# Design review: a minibinder for a Gemmataceae Rieske domain-containing protein

Target, a Rieske domain-containing protein from Gemmataceae: MNLAISPTRMVSVRVCRVDELPIGLGRAFEIGGQSVAIFRTRSERIFALANRCPHKGGPLADGMLAGESVVCPMHSFRFDPQDGACDQPGICAVTTYPVDVVADEVFVQMPQE

Starting binder: GRIIVEISSSFSEEDKEMLVDIIKSVLKEYGVDPNNYEILKDLYEEDEVYFENPGVLVRPDPNDDEEPEDKVMYELMKKLKKFLEKLQKR

This is the structural model for those sequences.
Amino acid sequence: MNLAISPTRMVSVRVCRVDELPIGLGRAFEIGGQSVAIFRTRSERIFALANRCPHKGGPLADGMLAGESVVCPMHSFRFDPQDGACDQPGICAVTTYPVDVVADEVFVQMPQE
Amino acid sequence: GRIIVEISSSFSEEDKEMLVDIIKSVLKEYGVDPNNYEILKDLYEEDEVYFENPGVLVRPDPNDDEEPEDKVMYELMKKLKKFLEKLQKR
Repeated sequence: MNLAISPTRMVSVRVCRVDELPIGLGRAFEIGGQSVAIFRTRSERIFALANRCPHKGGPLADGMLAGESVVCPMHSFRFDPQDGACDQPGICAVTTYPVDVVADEVFVQMPQE
Repeated sequence: GRIIVEISSSFSEEDKEMLVDIIKSVLKEYGVDPNNYEILKDLYEEDEVYFENPGVLVRPDPNDDEEPEDKVMYELMKKLKKFLEKLQKR
């Protein structure tokens, strides 16, 4: 199998302005049929991850940050925004999506279907 | 199981009391006995663990063997999130 057969393509989707994101809290967006949680840090970093906790489906956008971890609102499991890893053994990582900010606009990089 | 809610020391006294009222209202709605929760008003944002936090942390009491009910934890987080968003917009 060579790379020419099915390379994953990414589509940049404009989501919102940076100032629409509360600091330390999340917002949910529907992007390409996926529910995505987007967070803004006090140091102005933006990150995006799937809005469904792999444990019991809790909406991560309804959680908040502790340090730079996303805290699930249901069981307080913590997810690393860089790779989606959970702090609890046996819990699957959550999908993360690259984010770009251009002229105060937030873009999320989504896999092309 | 026992629930601990920590409120940032940097909120005004008026905002701390509003947060306390929200927390107590949710816990009363779900029948949580006052002995099964504690509200602390001394979360310091200087602590690196809480640096990006918006000023409130809800967690199970680590000294309690039983987990709090999922619905109670979730509703607390939701109501607190909505209030914290309003505070950021003032």

Every structure and binding effect described here was predicted by computation rather than measured.

Design 1. In the starting binder, N53E+M77R+Q88A sharply reduced predicted binding. No reliable pose emerged, so only the old contacts could be examined. The binder's loop residue N53 had hydrogen-bonded to the target's R42 and L65. On binder helix 2, M77 had packed against the target's G63, M64 and P73, while Q88 had rested on target P22 and I23 and hydrogen-bonded to the I23 backbone. Placing arginine on a largely nonpolar patch was a plausible cost, as was removing the glutamine amide, but the mutations could not be judged separately. The starting binder was kept.

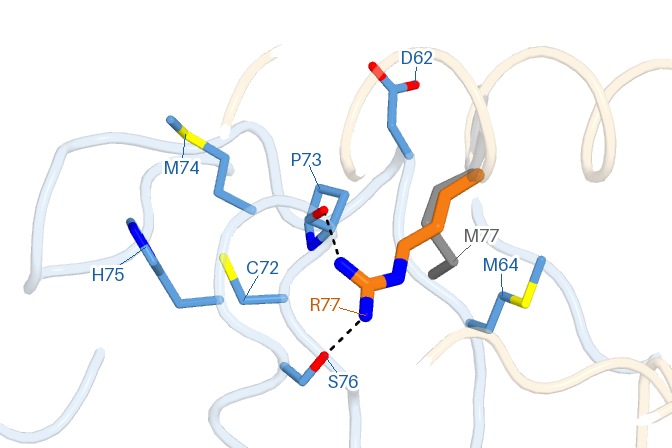
M77R near the target's M64, P73 and S76, with the old side chain in gray, the new one in orange and target residues in blue. The close-ups each come from a single predicted structure, whose polar contacts are dashed; the description keeps to bonds found in a majority of the models.

Design 2. With L84Y, the modelled complex seemed far more loosely bound than the starting one. The binder's L84, on helix 2, had packed against the target's M64, and the tyrosine variant could not be placed on the target with confidence. A rigid ring tipped with a hydroxyl may have been too large or too polar for the space that leucine filled. Leucine stayed.

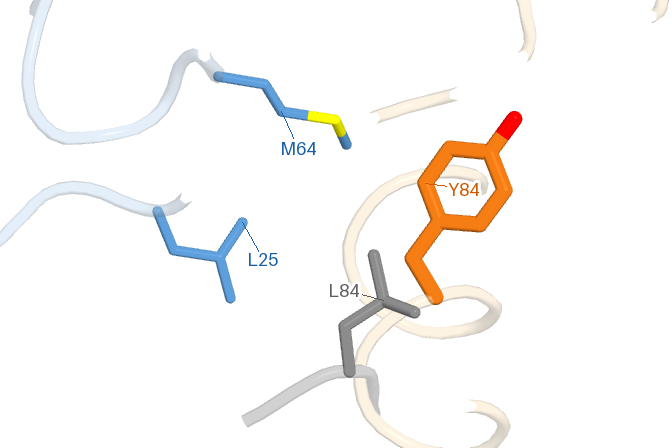
L84Y beside the target's L25 and M64.

Design 3. The thing to know about E52Q was that it left the predicted interaction with the target about the same. The binder's loop residue E52 had packed on the target's T41, R42, L65 and G67 and hydrogen-bonded to the R42 backbone, but it lay close to the like charge of target E68. Glutamine removed that pairing and added hydrogen bonds to target S43 and E68, while giving up the packing on R42. These changes may have offset each other, and the mutation was not carried forward.

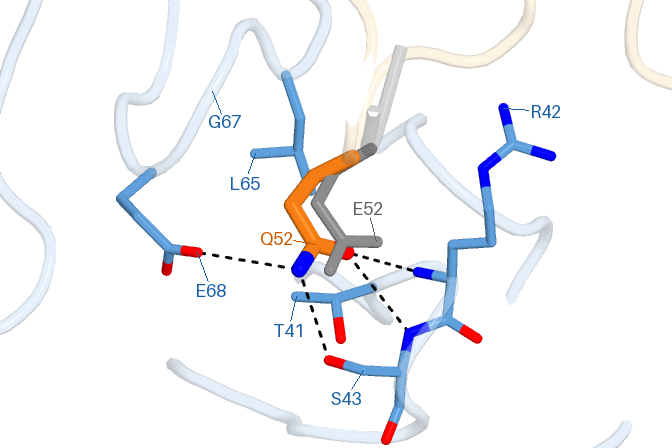
E52Q among the target's T41, R42, S43, L65, G67 and E68.

Design 4. The way I see it, E48R was a loss for predicted binding. The binder's loop residue E48 had only grazed the target's G67, and arginine found no lasting contact. Next door, binder V49 lost its backbone hydrogen bond to G67. Reversing the charge may have shifted the loop, although the mutated residue's own contacts explained little. The starting binder remained the best design so far.

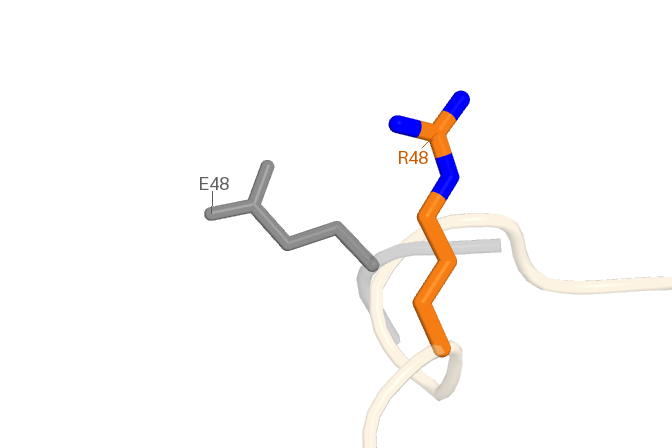
E48R, with the old binder laid onto the new pose and no target residue close enough to be drawn.

Design 5. In this binder, V58A greatly reduced predicted binding. V58, on binder strand 3, had only brushed the target's S76, yet the alanine variant had no dependable pose. So faint a contact did not account for the result. Valine favors strands and fills more space than alanine, so it may have supported the binder's own fold. It was retained.

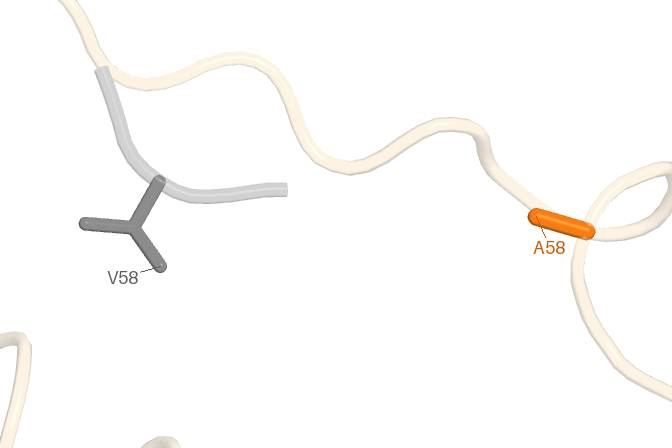
V58A laid onto the earlier design's pose, with no target residue near enough to show.

Design 6. With L84V, the predicted complex seemed more loosely bound. Whereas the binder's leucine had packed on the target's M64, the shorter valine packed on target L25 instead. Valine is also less comfortable in a helix. Since tyrosine had fared even worse, the position appeared to need leucine's particular size and shape, and L84 stayed.

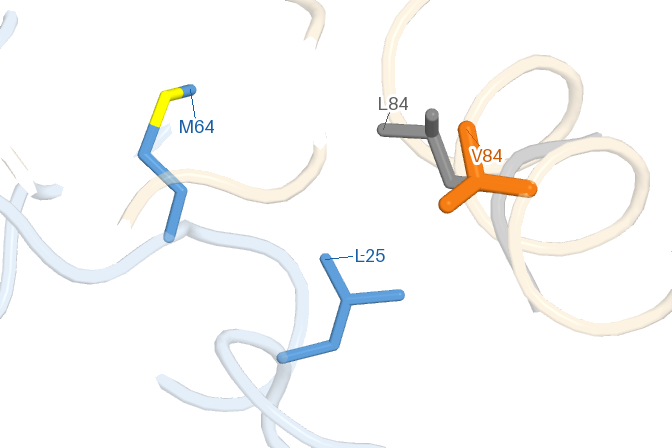
L84V with the target's L25 and M64.

Design 7. The thing to know about M73F was that it made little difference to the computed interaction. On binder helix 2, M73 had packed against the target's M74, whereas phenylalanine lay against target P73 and S76. Elsewhere, binder E52 gained a hydrogen bond to the target's S43 backbone and binder P60 packed on S76, but binder D70 lost its salt bridge to target K56. The ring apparently traded one set of contacts for another of similar worth, and it was not adopted.

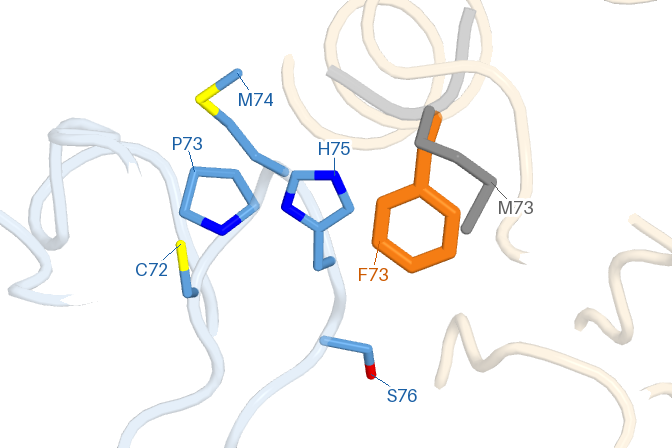
M73F alongside the target's stretch from C72 to S76.

Design 8. As I read the prediction, E48I+D70E+Q88E was a loss for binding. The binder's I48 made no stable contact with the target. On helix 2, E70 kept the packing on target M74 and the hydrogen bond to H75, and added packing on H75, but lacked aspartate's salt bridge to K56. Binder E88 still touched target I23 but lost glutamine's packing on P22 and its hydrogen bond to the I23 backbone, perhaps because a carboxylate cannot donate one. Binder N53 also lost its bond to target R42, and binder P54 its packing on M64. No single mutation could be blamed, and none was kept.

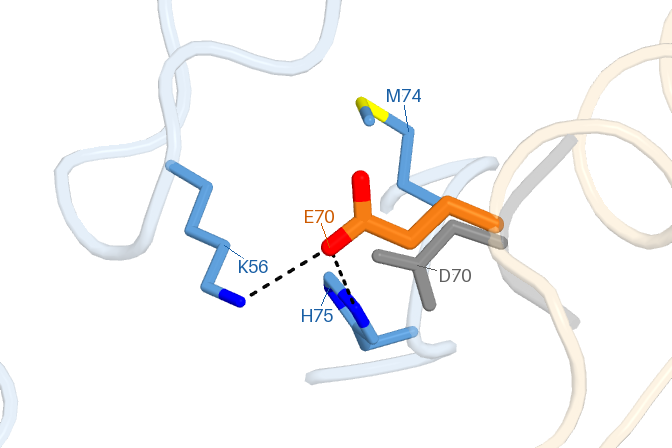
D70E near the target's K56, M74 and H75.

Design 9. In this binder, Q88K cut predicted binding severely. The binder's glutamine had lain over the target's P22 and I23 and hydrogen-bonded to the I23 backbone, while the lysine variant gave no trustworthy pose. Lysine can also donate hydrogen bonds, but its extra length and charge may have suited this nonpolar spot less well than a neutral amide. The starting binder was still the best design so far.

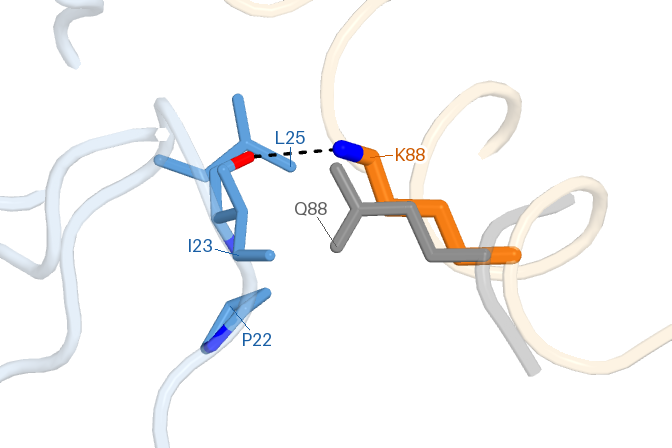
Q88K next to the target's P22, I23 and L25.

Design 10. With S10L+P54T+M77F, the modelled complex seemed more tightly bound. Binder position 10, in a loop, had no steady contact with the target as either residue. Binder T54 kept proline's packing on target G24 and L25 but no longer reached M64. Binder F77 covered the target's G63, M64 and P73, as methionine had, and extended to V71. The gain came despite the loss of hydrogen bonds from binder V49 to target G67 and from binder E52 to the R42 backbone. Fuller coverage of the nonpolar patch by the ring was a plausible cause, but no mutation was isolated. All three were carried forward as the best design so far.

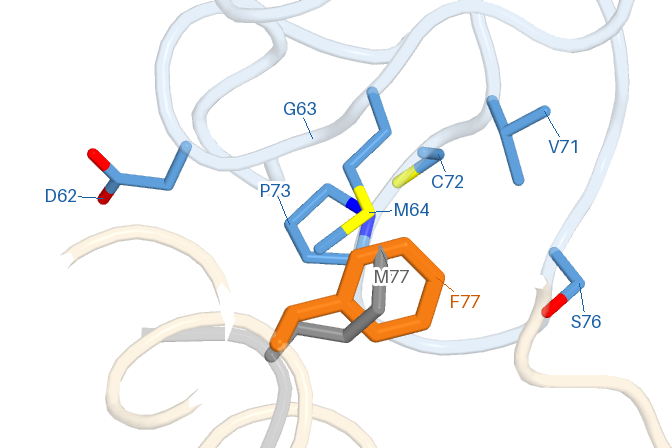
M77F against the target's G63, M64, V71 and P73.

Design 11. The thing to know about R59S was that it left the predicted interaction essentially where design 10 had it. On binder strand 3, arginine and serine alike only skimmed the target's S76. Binder K81 lost its packing on target D62, at no evident cost. The long, charged side chain at 59 seemed to contribute little, and the mutation was set aside.

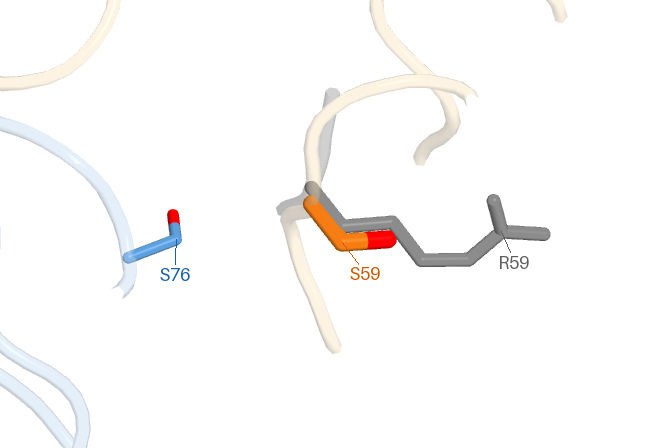
R59S near the target's S76.

Design 12. The way I see it, F51Q was a non-event for predicted binding. In the best design so far, the binder's loop residue F51 was only marginally in contact with the target's R42, whereas Q51 hydrogen-bonded to it through the binder's backbone. That bond needs no particular side chain, and F51 had made it in the starting binder, which may explain the tolerance. Phenylalanine stayed.

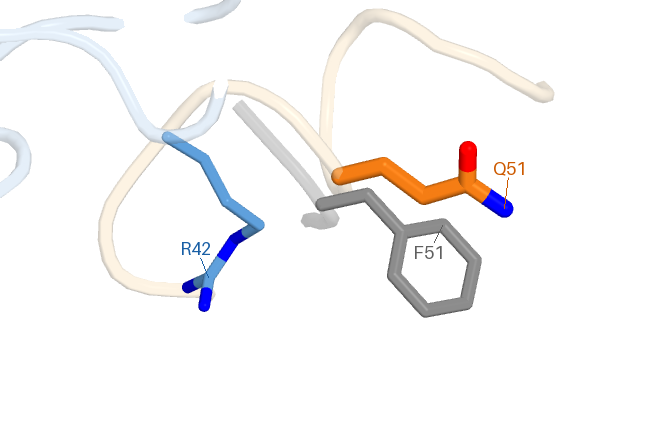
F51Q beside the target's R42.

Design 13. In this binder, F77K drastically reduced predicted binding. The binder's ring had packed on the target's G63, M64, V71 and P73, and with lysine no convincing pose was found. Burying a charge there would mean stripping away its water with little in return. This single mutation supported the suspicion about arginine in design 1, and design 10 remained the best design so far.

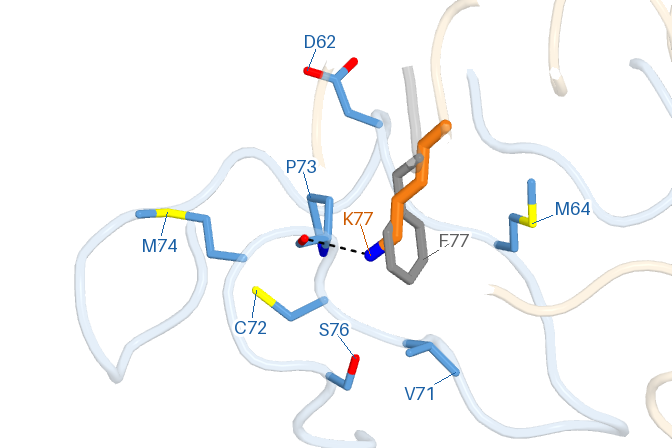
F77K with the target's M64, V71, P73 and their neighbors.

Design 14. With V58H, the computed complex seemed much more loosely bound. By this stage the binder's V58 hydrogen-bonded through its backbone to the target's S76, and the histidine variant had no credible pose. Histidine has the same backbone groups, so that contact alone did not explain the outcome. With both a smaller residue and a larger, more polar one faring badly, valine's shape probably helped hold strand 3 in place. V58 was kept.

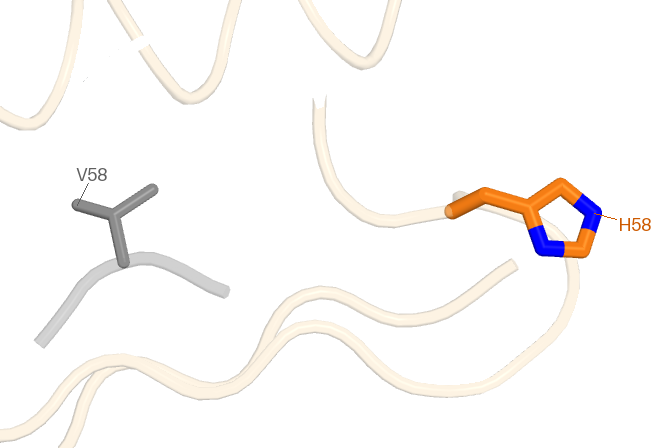
V58H laid onto the earlier design's pose, with no target residue within drawing range.

Design 15. The thing to know about D70E was that it strengthened the predicted interaction with the target. In design 10, the binder's D70 packed on target M74 and H75 and hydrogen-bonded to H75, but no longer paired with K56. Glutamate kept those contacts and restored the salt bridge, plausibly through its longer reach. Binder V49 also regained its backbone bond to target G67, while binder K81 lost packing on D62. The same mutation had made no such bridge in design 8, so its effect may have depended on the surrounding sequence. It was carried forward in the new best design so far.

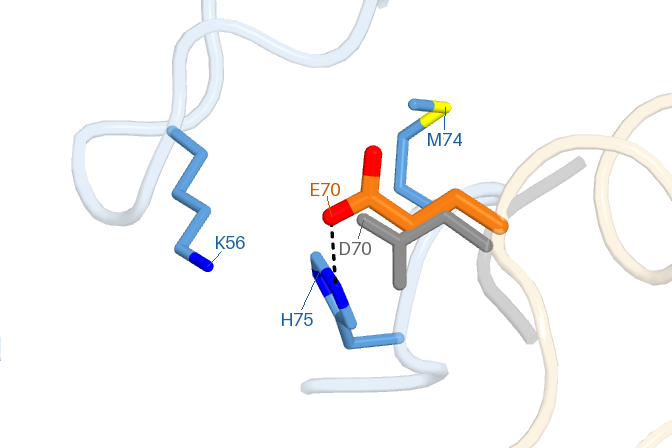
D70E with the target's K56, M74 and H75.

Design 16. To my eye, K81N was a gain for predicted binding. On binder helix 2, K81 had packed on the target's L25, hydrogen-bonded to the backbone of G26 and A61, and formed a salt bridge with D62. Asparagine kept L25, added packing on M64 and bonded instead to the backbone of D62 and G63. A short, neutral amide apparently fitted this site well enough to outweigh the lost salt bridge. The binder's loop adjusted too: E52 gained packing and a hydrogen bond with target T41 and bonded to R42 backbone to backbone, while V49 lost its bond to G67 and N53 its packing on G24. This became the best design so far.

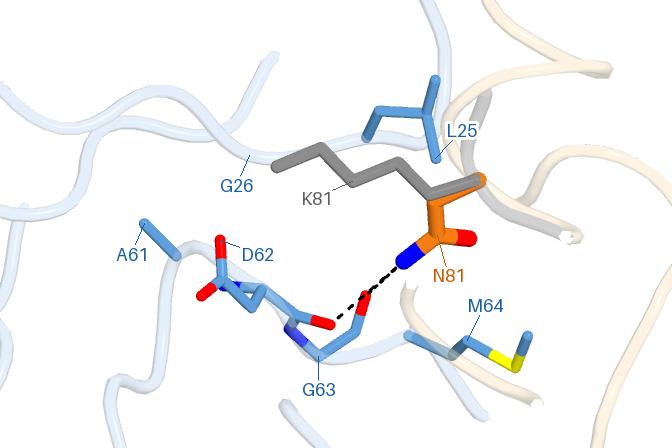
K81N among the target's L25, G26, A61, D62, G63 and M64.

Design 17. In this binder, N53F+T54G+F77R reduced predicted binding by a wide margin. Binder F53 packed on the target's G24 and L65 but lacked asparagine's hydrogen bonds to R42 and L65. Binder G54 gave up the packing on target G24 and L25 and barely reached R42. Binder R77 retained target M64 and P73 and hydrogen-bonded to S76 and the P73 backbone, but lost G63, V71 and C72. Binder Y74 also lost its backbone bond to P73. The result was consistent with position 77 disfavoring a positive charge, though the loop mutations could have contributed as much. None was kept.

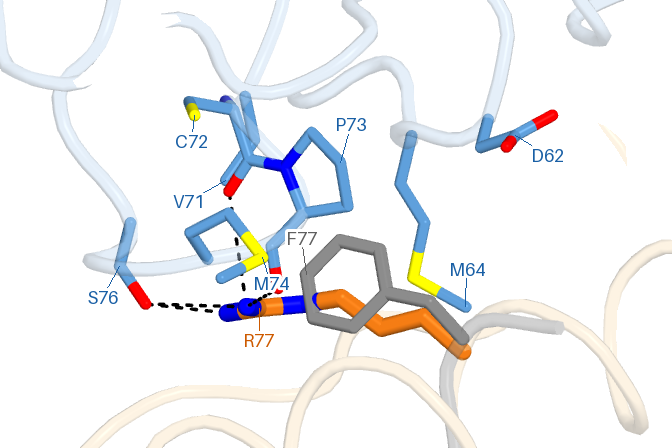
F77R near the target's M64, V71, C72, P73 and S76.

Design 18. With L57Q+N81G+L84K, the predicted complex seemed far more loosely bound, and its pose was uncertain. On binder strand 3, L57 had packed on the target's M64 and A66. Binder N81 had packed on target L25 and M64 and bonded to the D62 and G63 backbone, while binder L84 by then only grazed L25. Together the mutations probably weakened the nonpolar cover around M64, and glycine may have loosened helix 2, but their shares could not be separated. All three were dropped.

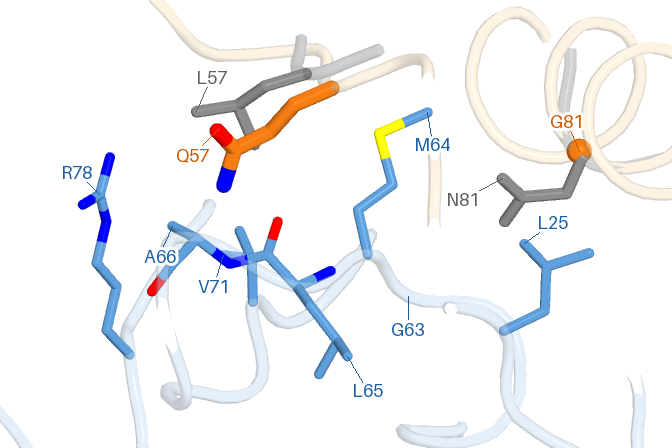
L57Q and N81G laid onto the earlier design's pose, with target residues including L25, G63, M64 and A66.

The best design overall was design 16, carrying S10L+P54T+D70E+M77F+K81N. It had a confidently modelled interface and was predicted to bind far better than the starting binder.

Final binder: GRIIVEISSLFSEEDKEMLVDIIKSVLKEYGVDPNNYEILKDLYEEDEVYFENTGVLVRPDPNDDEEPEEKVMYELFKKLNKFLEKLQKR

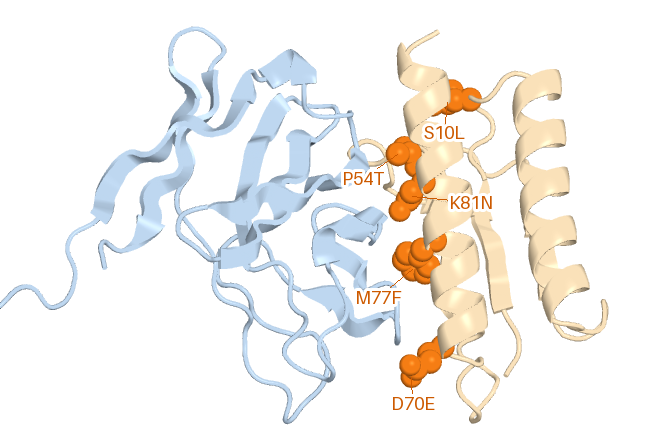
The whole final complex, with the target in pale blue, the binder in pale orange and side chains that differ from the start as orange spheres.

The predictions favored a binder that covered the target's nonpolar surface around M64, V71 and P73. Binder position 77 was central and suited a large hydrophobic side chain, phenylalanine in the final design, with binder L57, V58 and L80 also packing on M64. Valine at 58 and leucine at 84 outperformed every replacement tried, even when their direct contacts were slight.

Around that core, the models favored neutral amides that reached the target's backbone: binder N81 at target D62 and G63, and binder Q88 at target I23. They also preferred glutamate at binder position 70, facing target H75, although its salt bridge to K56 was absent from the final model. Binder Y74 hydrogen-bonded to target D62 and E85 paired with target R27, but neither was varied. The binder's loop from 51 to 54 held the target's T41, R42, S43 and L65 through hydrogen bonds and packed on G24 and L25. Positions 51, 52, 59 and 73 each tolerated the one substitution tried. The predictions argued against a positive charge at binder positions 48, 77 and 88, and against either shrinking or enlarging the side chains at 58 and 84.